User: The target is an HTH arsR-type domain-containing protein from Cyanobacteriota. Its site is mostly helical, with a short loop between two helices, and the binder is an antibody Fv.

Target: MQSISPTIISGFHALSDPLRITILELLREQELCVCELGEALGVTGSKLSFHLKTLKDAGLVRSRQEGRWIYYGLNLAQFVALEQYLSEYRRFSQILPARPCT

Starting design: VH: EVQLVQSGAEVKKPGSSVKVSCKASGYTFTTGALHWVRQAPGQGLEWIGEIYTLTGVPNYNQKFKDRATLTVDKSTSTAYMELSSLRSEDTAVYYCARTTESWKKDTYEAIWGQGTLVTVSS VL: DIQMTQSPSSVSASVGDRVTITCKASQGIGDDLAWYQQKPGKSPKLLIYAAGKLASGVPSRFSDSGSGTDFTLTISSLQPEDFATYFCQQDYSTTETFGGGTKVEIK

Predicted complex (target, then binder):
């Protein structure tokens, strides 16, 4: 029995938002800087920063600074962790019947 | 020129549904979100929700989540707002709107449709 | 939901007057505040975004101040075209909300 990563709950929380899903879709094939994300999303820098922090704290994205620009990319290892967690539920097992109430 | 052109006024009976369209032009439709906001006669603005046009994933005000449906059709650059189980208090002007940000010009703009009057009466 | 409380609900003023409108958020929203102007029968028009930045084409007589929970829109010298209803709006939270509006009328 494996211990559950402390980021499993934060990972699913971070995925449950339309803006954050759209950020992740924009990052599918390349890193993007904050300015590119802001233009594609039509949101203010403070709103974008909040959601990028939520994704980063959940381990779904990484950031790196290159000069004056901050770039974001997917952290695929966390996606694997979330997928593996869900896979444990679909693993075949017999659910025991309830004890009779009398 | 960026424009949002909405469908015409509608008169509906209580219990029915309405579907308002918002056709976008003058920009890349899959950028940003389209917002839906309503204004009852003599009252303020009430946010219904938004939809990110790239993904088609909506975000609803809790008040409307059981009755409102936001969708997009990328092939026609059109967004739709459907409101079901209409009541007299749903009588309002319904607006679509989008925001744009230009990092090159350090500017932020909001573009609103002309509004669609929906009247709910028996 | 973050409740936005505007005051006053209406203001009677003359051309050339200084007008101030306040907006209070029920919790901190940082700088995620916008101000809109709406004339009768028209769609809202963005005036100010990110708590202090003027939208394109908006005259400099419009300004705002504040952050966090308390914000103020100021019209330094009221012009005839400024008679309208003004709304604040937050987009800090997932559900965006508007203030109740302030109608600026001719005295």
């Amino acid at each position: 029995m494996q211990s559950i990563s402390p980021t499993i709950i934060s990972g699913f929380h971070a995925l449950s938002d339309p803006l954050r899903i759209t950020i992740l879709e924009l990052l599918r094939e390349q890193e993007l800087c904050v300015c590119e994300l802001g233009e594609a999303l039509g949101v203010t820098g403070s709103k974008l920063s909040f959601h990028l922090k939520t994704l980063k704290d959940a381990g779904l994205v990484r950031s790196r600074q290159e000069g004056r620009w901050i770039y974001y990319g997917l952290n695929l290892a966390q996606f694997v962790a979330l997928e593996q967690y869900l896979s444990e539920y679909r693993r075949f097992s017999q659910i025991l019947p309830a004890r009779p109430c009398t | 020129e960026v424009q949002l052109v909405q469908s015409g006024a509608e008169v509906k009976k209580p219990g029915s549904s309405v579907k308002v369209s918002c056709k976008a032009s003058g920009y890349t439709f899959t950028t940003g979100a389209l917002h839906w906001v309503r204004q009852a006669p003599g009252q303020g603005l009430e946010w219904i929700g938004e939809i990110y046009t790239l993904t088609g994933v909506p975000n609803y005000n809790q008040k409307f989540k059981d009755r409102a449906t936001l969708t997009v059709d990328k092939s026609t650059s059109t967004a739709y707002m459907e409101l079901s189980s209409l009541r007299s208090e749903d009588t309002a002007v319904y607006y679509c709107a989008r925001t744009t940000e230009s990092w090159k010009k350090d500017t932020y703009e909001a573009i609103w449709g002309q509004g669609t009057l929906v009247t709910v009466s028996s | 939901d973050i409740q936005m409380t505007q005051s006053p609900s209406s203001v009677s003023a003359s051309v050339g007057d200084r007008v101030t409108i306040t907006c209070k958020a029920s919790q901190g929203i940082g700088d995620d505040l916008a101000w809109y102007q709406q004339k009768p029968g028209k769609s809202p028009k963005l005036l100010i975004y990110a708590a202090g930045k003027l939208a394109s084409g908006v005259p400099s007589r419009f300004s705002d101040s504040g952050s966090g929970t308390d914000f103020t829109l100021t019209i330094s010298s009221l012009q005839p075209e400024d008679f309208a209803t003004y709304f604040c709006q937050q987009d800090y939270s997932t559900t965006e909300t508007f203030g109740g509006g302030t109608k600026v009328e001719i005295k």

How do they meet?

Reply: All structures and binding effects here are computed, not measured. Numbering runs sequentially along each chain; binder residues carry VH or VL, and the rest are the target's. CDR-H2 rests on the helix spanning P18 to L26, CDR-H1 and CDR-H3 cover the stretch from C35 to T44, and VL reaches S46 and K47. Each mutant is compared with the template, the best design so far.

User: What does VH T31S do?

Reply: It ranks about the same. In CDR-H1, threonine grazes A40, while serine grazes E39 and A40, so the methyl seems dispensable. The VL D91 backbone gains a hydrogen bond to K47.

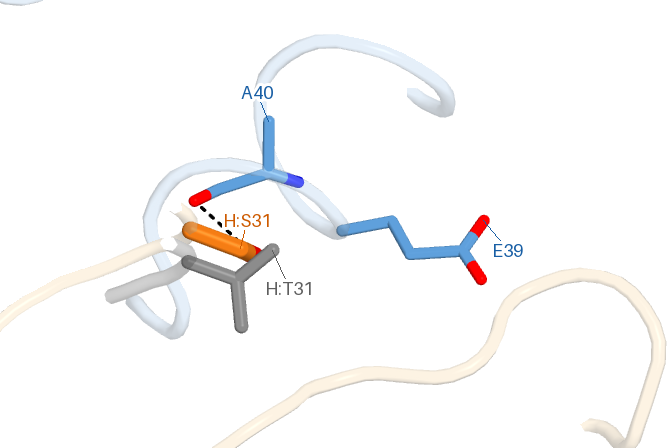
VH T31S near E39 and A40, with the old side chain gray, the new one orange and target residues blue. In every panel, a dashed line is a polar contact in that particular model; the text goes by what most predictions agree on, which may be fewer bonds.

User: And VL D32E, in CDR-L1?

Reply: Predicted affinity holds steady. Aspartate hydrogen-bonds to S46; the longer glutamate also reaches T44 and the K47 backbone. Losing the salt bridge between VL E96 and K47 may cancel that gain.

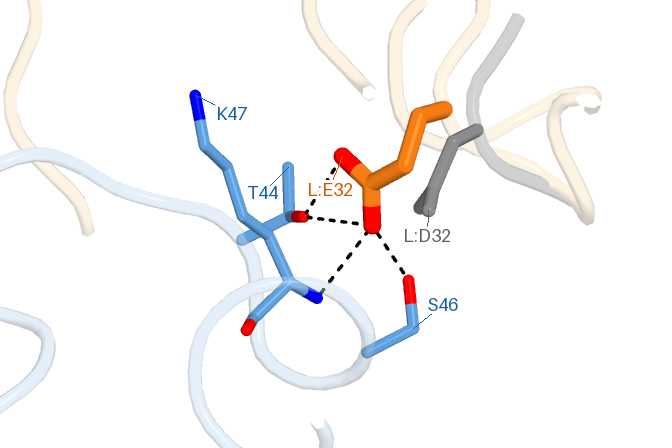
VL D32E beside target T44, S46 and K47.

User: What about VL T95P?

Reply: The predicted effect is neutral. Neither residue at this CDR-L3 position keeps contact with the target, and new packing of VH W103 against G45 brings no evident benefit.

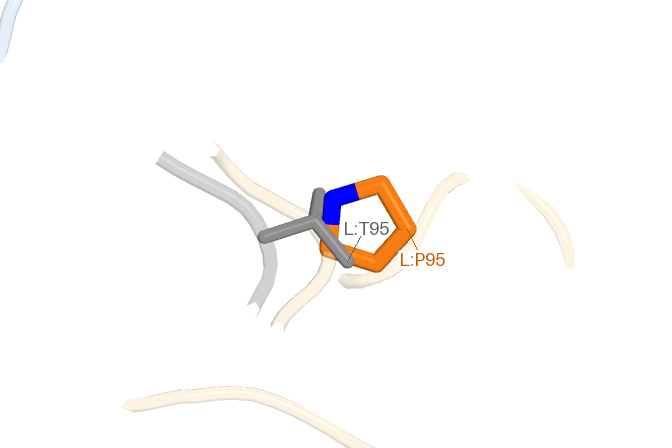
VL T95P, with no target residue near enough to draw.

User: How does VH T55S fare?

Reply: It ranks worse. This CDR-H2 threonine hydrogen-bonds to T22 and packs against T22 and E25. Serine retains the hydroxyl, suggesting the methyl matters, but the mutant cannot be placed reliably.

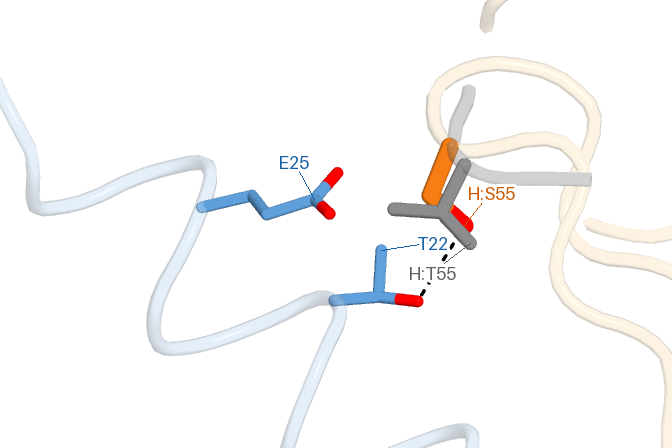
VH T55S beside target T22 and E25.

User: And VH T55L?

Reply: Predicted binding is weaker here too, and the pose again uncertain. Leucine is bulkier and lacks a hydroxyl, so the position may need both threonine's shape and its hydrogen bond.

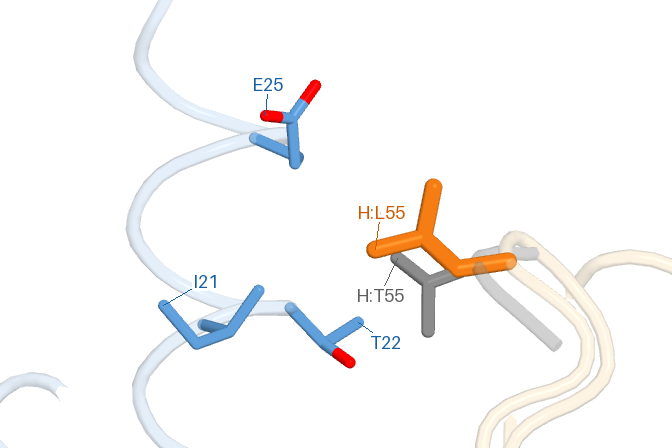
VH T55L with target I21, T22 and E25.

User: What happens with VH W103E, in CDR-H3?

Reply: The ranking hardly moves. Tryptophan lies against C35 and E39, its backbone bonding to E39. Glutamate retains the C35 contact but brings a like charge near E39. A new hydrogen bond from VH T100 to the E39 backbone may compensate.

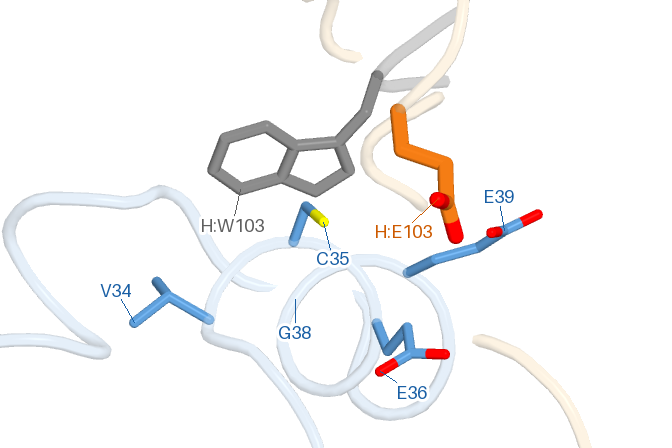
VH W103E among target V34, C35, E36, G38 and E39.

User: What about VH Y52L?

Reply: It is inferior by the score. The CDR-H2 tyrosine covers P18, L19 and T22. No dependable pose emerges with leucine, which may be too small to replace the ring.

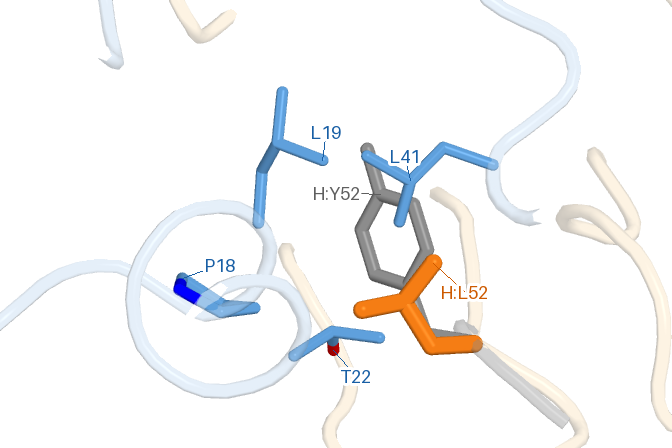
VH Y52L overlaid on the template's pose, with target P18, L19, T22 and L41.

User: And VH Y52W?

Reply: Predicted affinity increases, and this mutant becomes the template. Tryptophan keeps tyrosine's contacts and adds L41 and V43, so its broader ring plausibly spans this hydrophobic patch more fully. VL D91 also gains a salt bridge with K47.

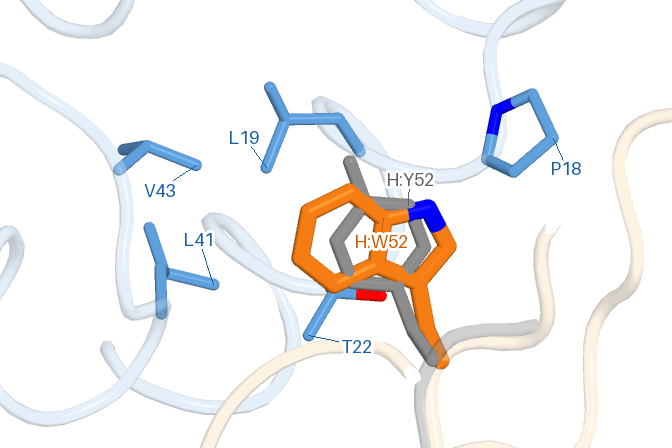
VH Y52W with target P18, L19, T22, L41 and V43.

User: What does VL T94D do in CDR-L3?

Reply: It ranks level with the template. Threonine only brushes D17, and aspartate puts a like charge nearby without apparent net cost. The VH W103 backbone picks up a hydrogen bond to E39.

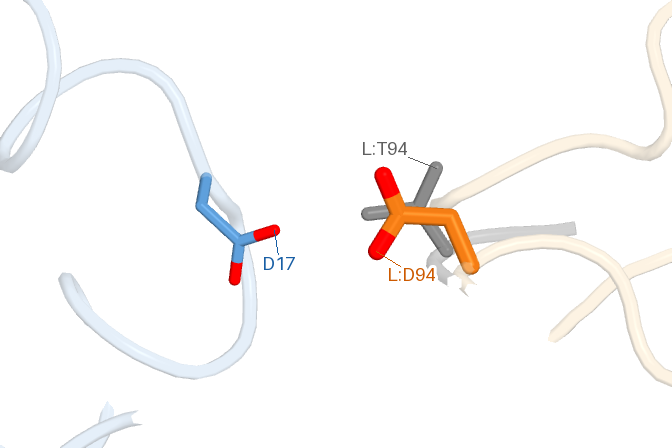
VL T94D near target D17.

User: How about VH L54D?

Reply: Predicted binding is far weaker. This CDR-H2 leucine nestles against T22 and L26. The mutant's pose is unresolved, but burying a charge on that largely nonpolar surface is probably costly.

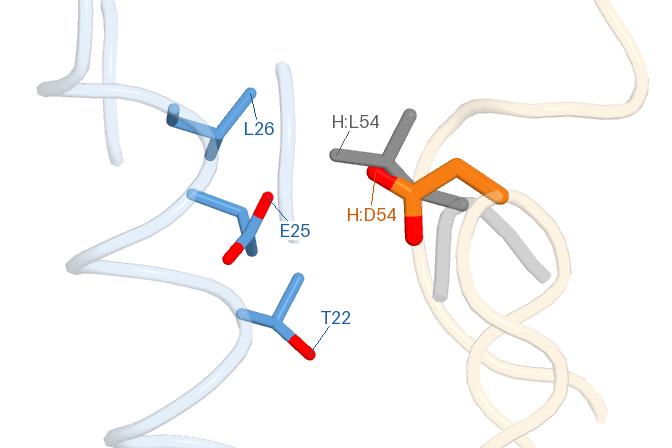
VH L54D overlaid on the template's pose, with target T22, E25 and L26.

User: And VH E101D, in CDR-H3?

Reply: Predicted affinity is essentially unchanged. Glutamate skims the G42 loop and its flanks; aspartate packs against V43 and bonds with G42, backbone to backbone. VH W103 gains contacts with E39, V43 and L48, perhaps offset by VH T99 losing its bond to G42 and VL D91 its salt bridge.

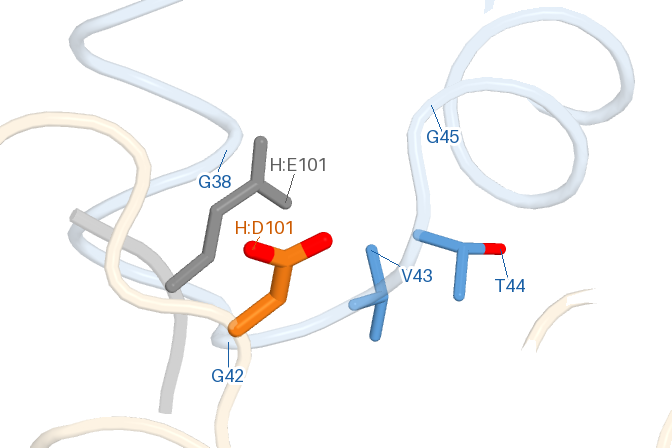
VH E101D with target G38, G42, V43, T44 and G45.

User: What of VH T99N, in the same loop?

Reply: It makes little difference to the ranking. Threonine hydrogen-bonds to the G42 backbone, whereas asparagine scarcely reaches G42, suggesting that bond contributes little.

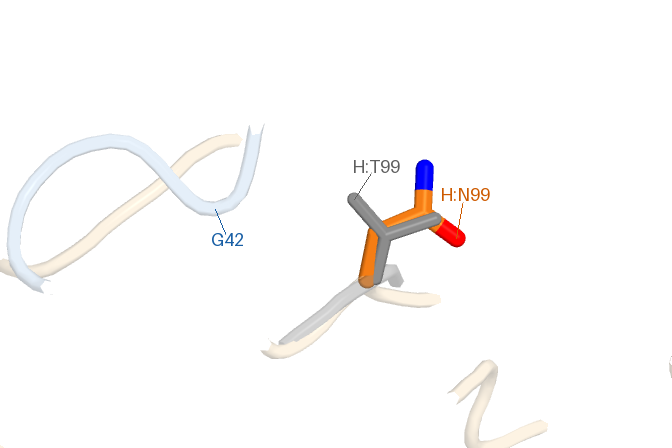
VH T99N near target G42.

User: How does VH T31A compare?

Reply: It ranks far worse. In this template threonine packs against A40, and the alanine mutant has no trustworthy pose. Since serine is tolerated in the starting design, the hydroxyl may matter, though the contacts do not show why.

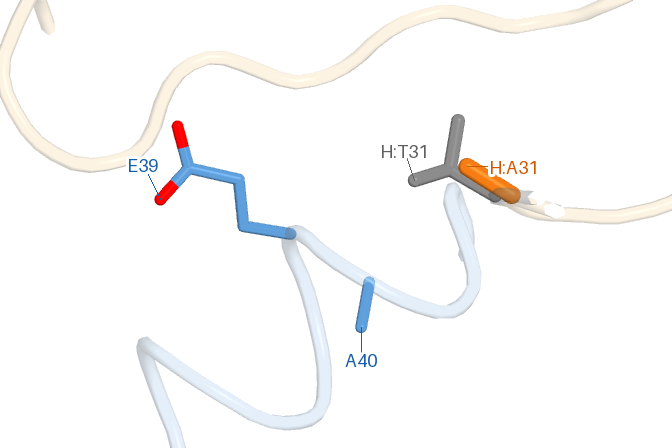
VH T31A beside target E39 and A40.

User: And VH V57L?

Reply: Predicted binding is far stronger, so it joins VH Y52W in the template. Valine in this CDR-H2 position contacts P18; the longer leucine also reaches I21, probably burying more of the helix's hydrophobic face.

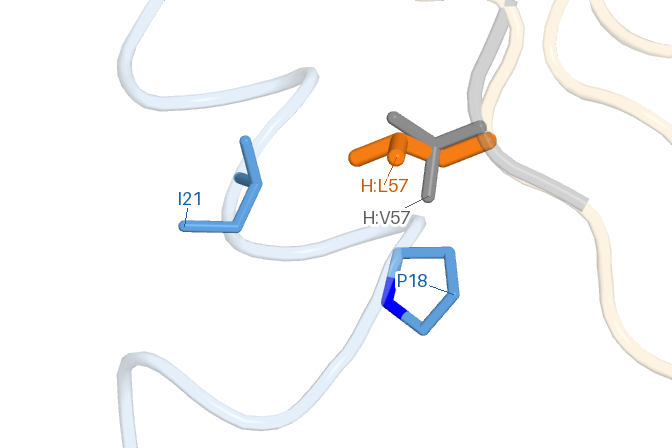
VH V57L beside target P18 and I21.

User: What does VH T55L do on this template?

Reply: Predicted affinity decreases again. Leucine still touches E25 but gives up the packing and hydrogen bond with T22, a likely cause. VH W52 also loses T22, while VH L54 gains E25.

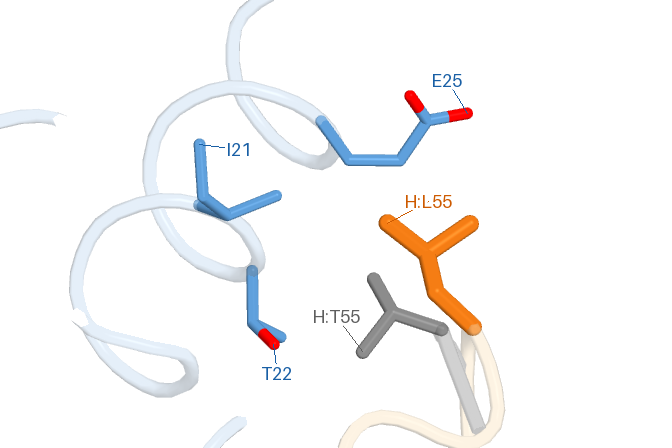
VH T55L near target I21, T22 and E25.

User: What about VH P58Y?

Reply: The predicted effect is negative. Either residue merely grazes P18. VH W52 loses packing with V43 and VH L54 with T22, although VH Y108 gains V43, and VH W52 and VH T100 bond to the L41 and E39 backbones, respectively. Proline's rigidity may help hold CDR-H2 in shape.

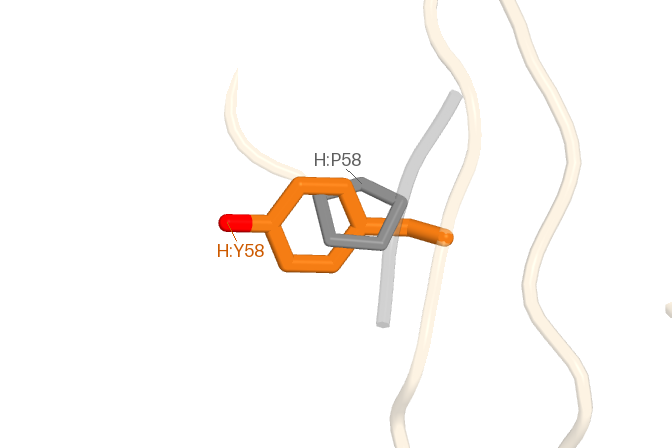
VH P58Y, with no target residue close enough to show.

User: And VH S102R?

Reply: This mutant is superior by the score and becomes the template. The CDR-H3 serine hardly meets E39, whereas arginine forms a salt bridge with it, the likeliest source of the gain. VH E101 gains a hydrogen bond to the G42 backbone, and VH W103 to those of G38 and V43. Meanwhile VH W52 loses T22, VH T99 its G42 bond, and VH Y108 its T44 packing.

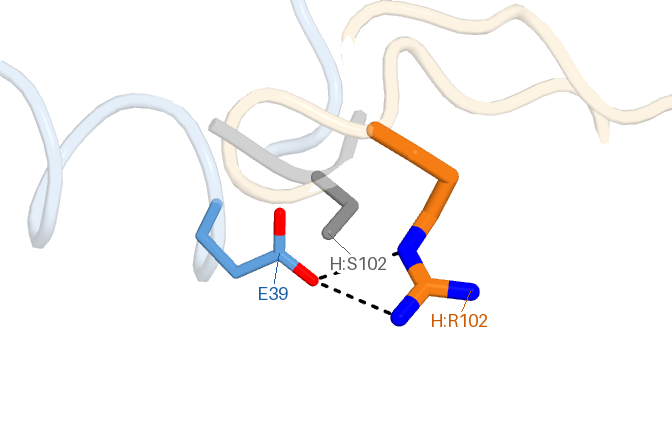
VH S102R beside target E39.

User: How does VL T94D fare in this setting?

Reply: Predicted binding stays about the same, so the mutation is not kept. Threonine has no lasting contact; aspartate hydrogen-bonds to H51 but sits near the negative D17, effects that may balance. VH W52 regains T22, VL D32 meets T44 and the VL S93 backbone bonds to K47, while VH N59 loses P18.

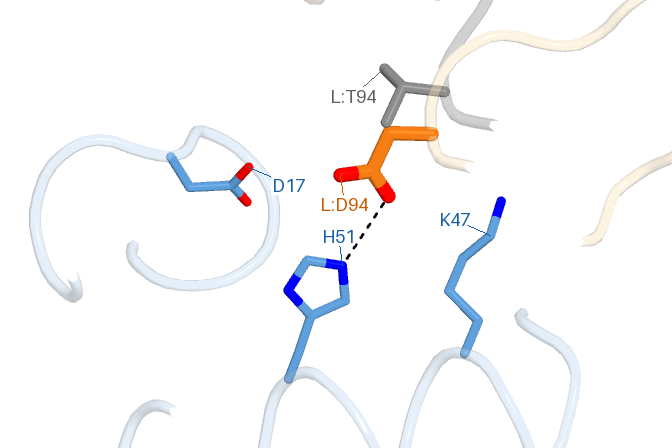
VL T94D with target D17, K47 and H51.

User: Which design ranks best overall?

Reply: The one carrying VH Y52W, VH V57L and VH S102R. It ranks far better than the start, and its interface is predicted with confidence.

Final design: VH: EVQLVQSGAEVKKPGSSVKVSCKASGYTFTTGALHWVRQAPGQGLEWIGEIWTLTGLPNYNQKFKDRATLTVDKSTSTAYMELSSLRSEDTAVYYCARTTERWKKDTYEAIWGQGTLVTVSS VL: DIQMTQSPSSVSASVGDRVTITCKASQGIGDDLAWYQQKPGKSPKLLIYAAGKLASGVPSRFSDSGSGTDFTLTISSLQPEDFATYFCQQDYSTTETFGGGTKVEIK

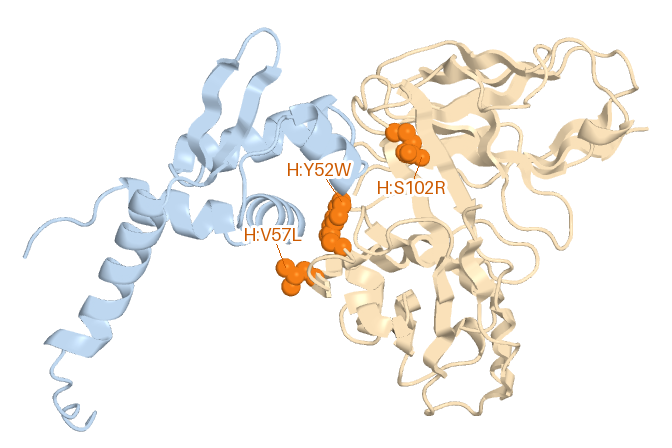
The whole final complex, target pale blue and binder pale orange, with side chains that differ from the start as orange spheres.

User: So what does this target want from a binder?

Reply: The predictions favor a largely hydrophobic CDR-H2: a broad aromatic at VH 52 over P18, L19, L41 and V43, leucine at VH 54 against T22 and L26, and leucine at VH 57 reaching P18 and I21. Between them, threonine at VH 55 supplies a hydrogen bond to T22.

In CDR-H3, they favor a positive side chain at VH 102, facing E39. VH W103 makes broad contact in the final model, although glutamate is tolerated there in the starting design. The VL mutations tried change little, even when they add hydrogen bonds.

The predictions argue against a negative charge at VH 54, leucine in place of the ring at VH 52, serine or leucine at VH 55, tyrosine for the proline at VH 58, and losing the small hydroxyl-bearing side chain at VH 31.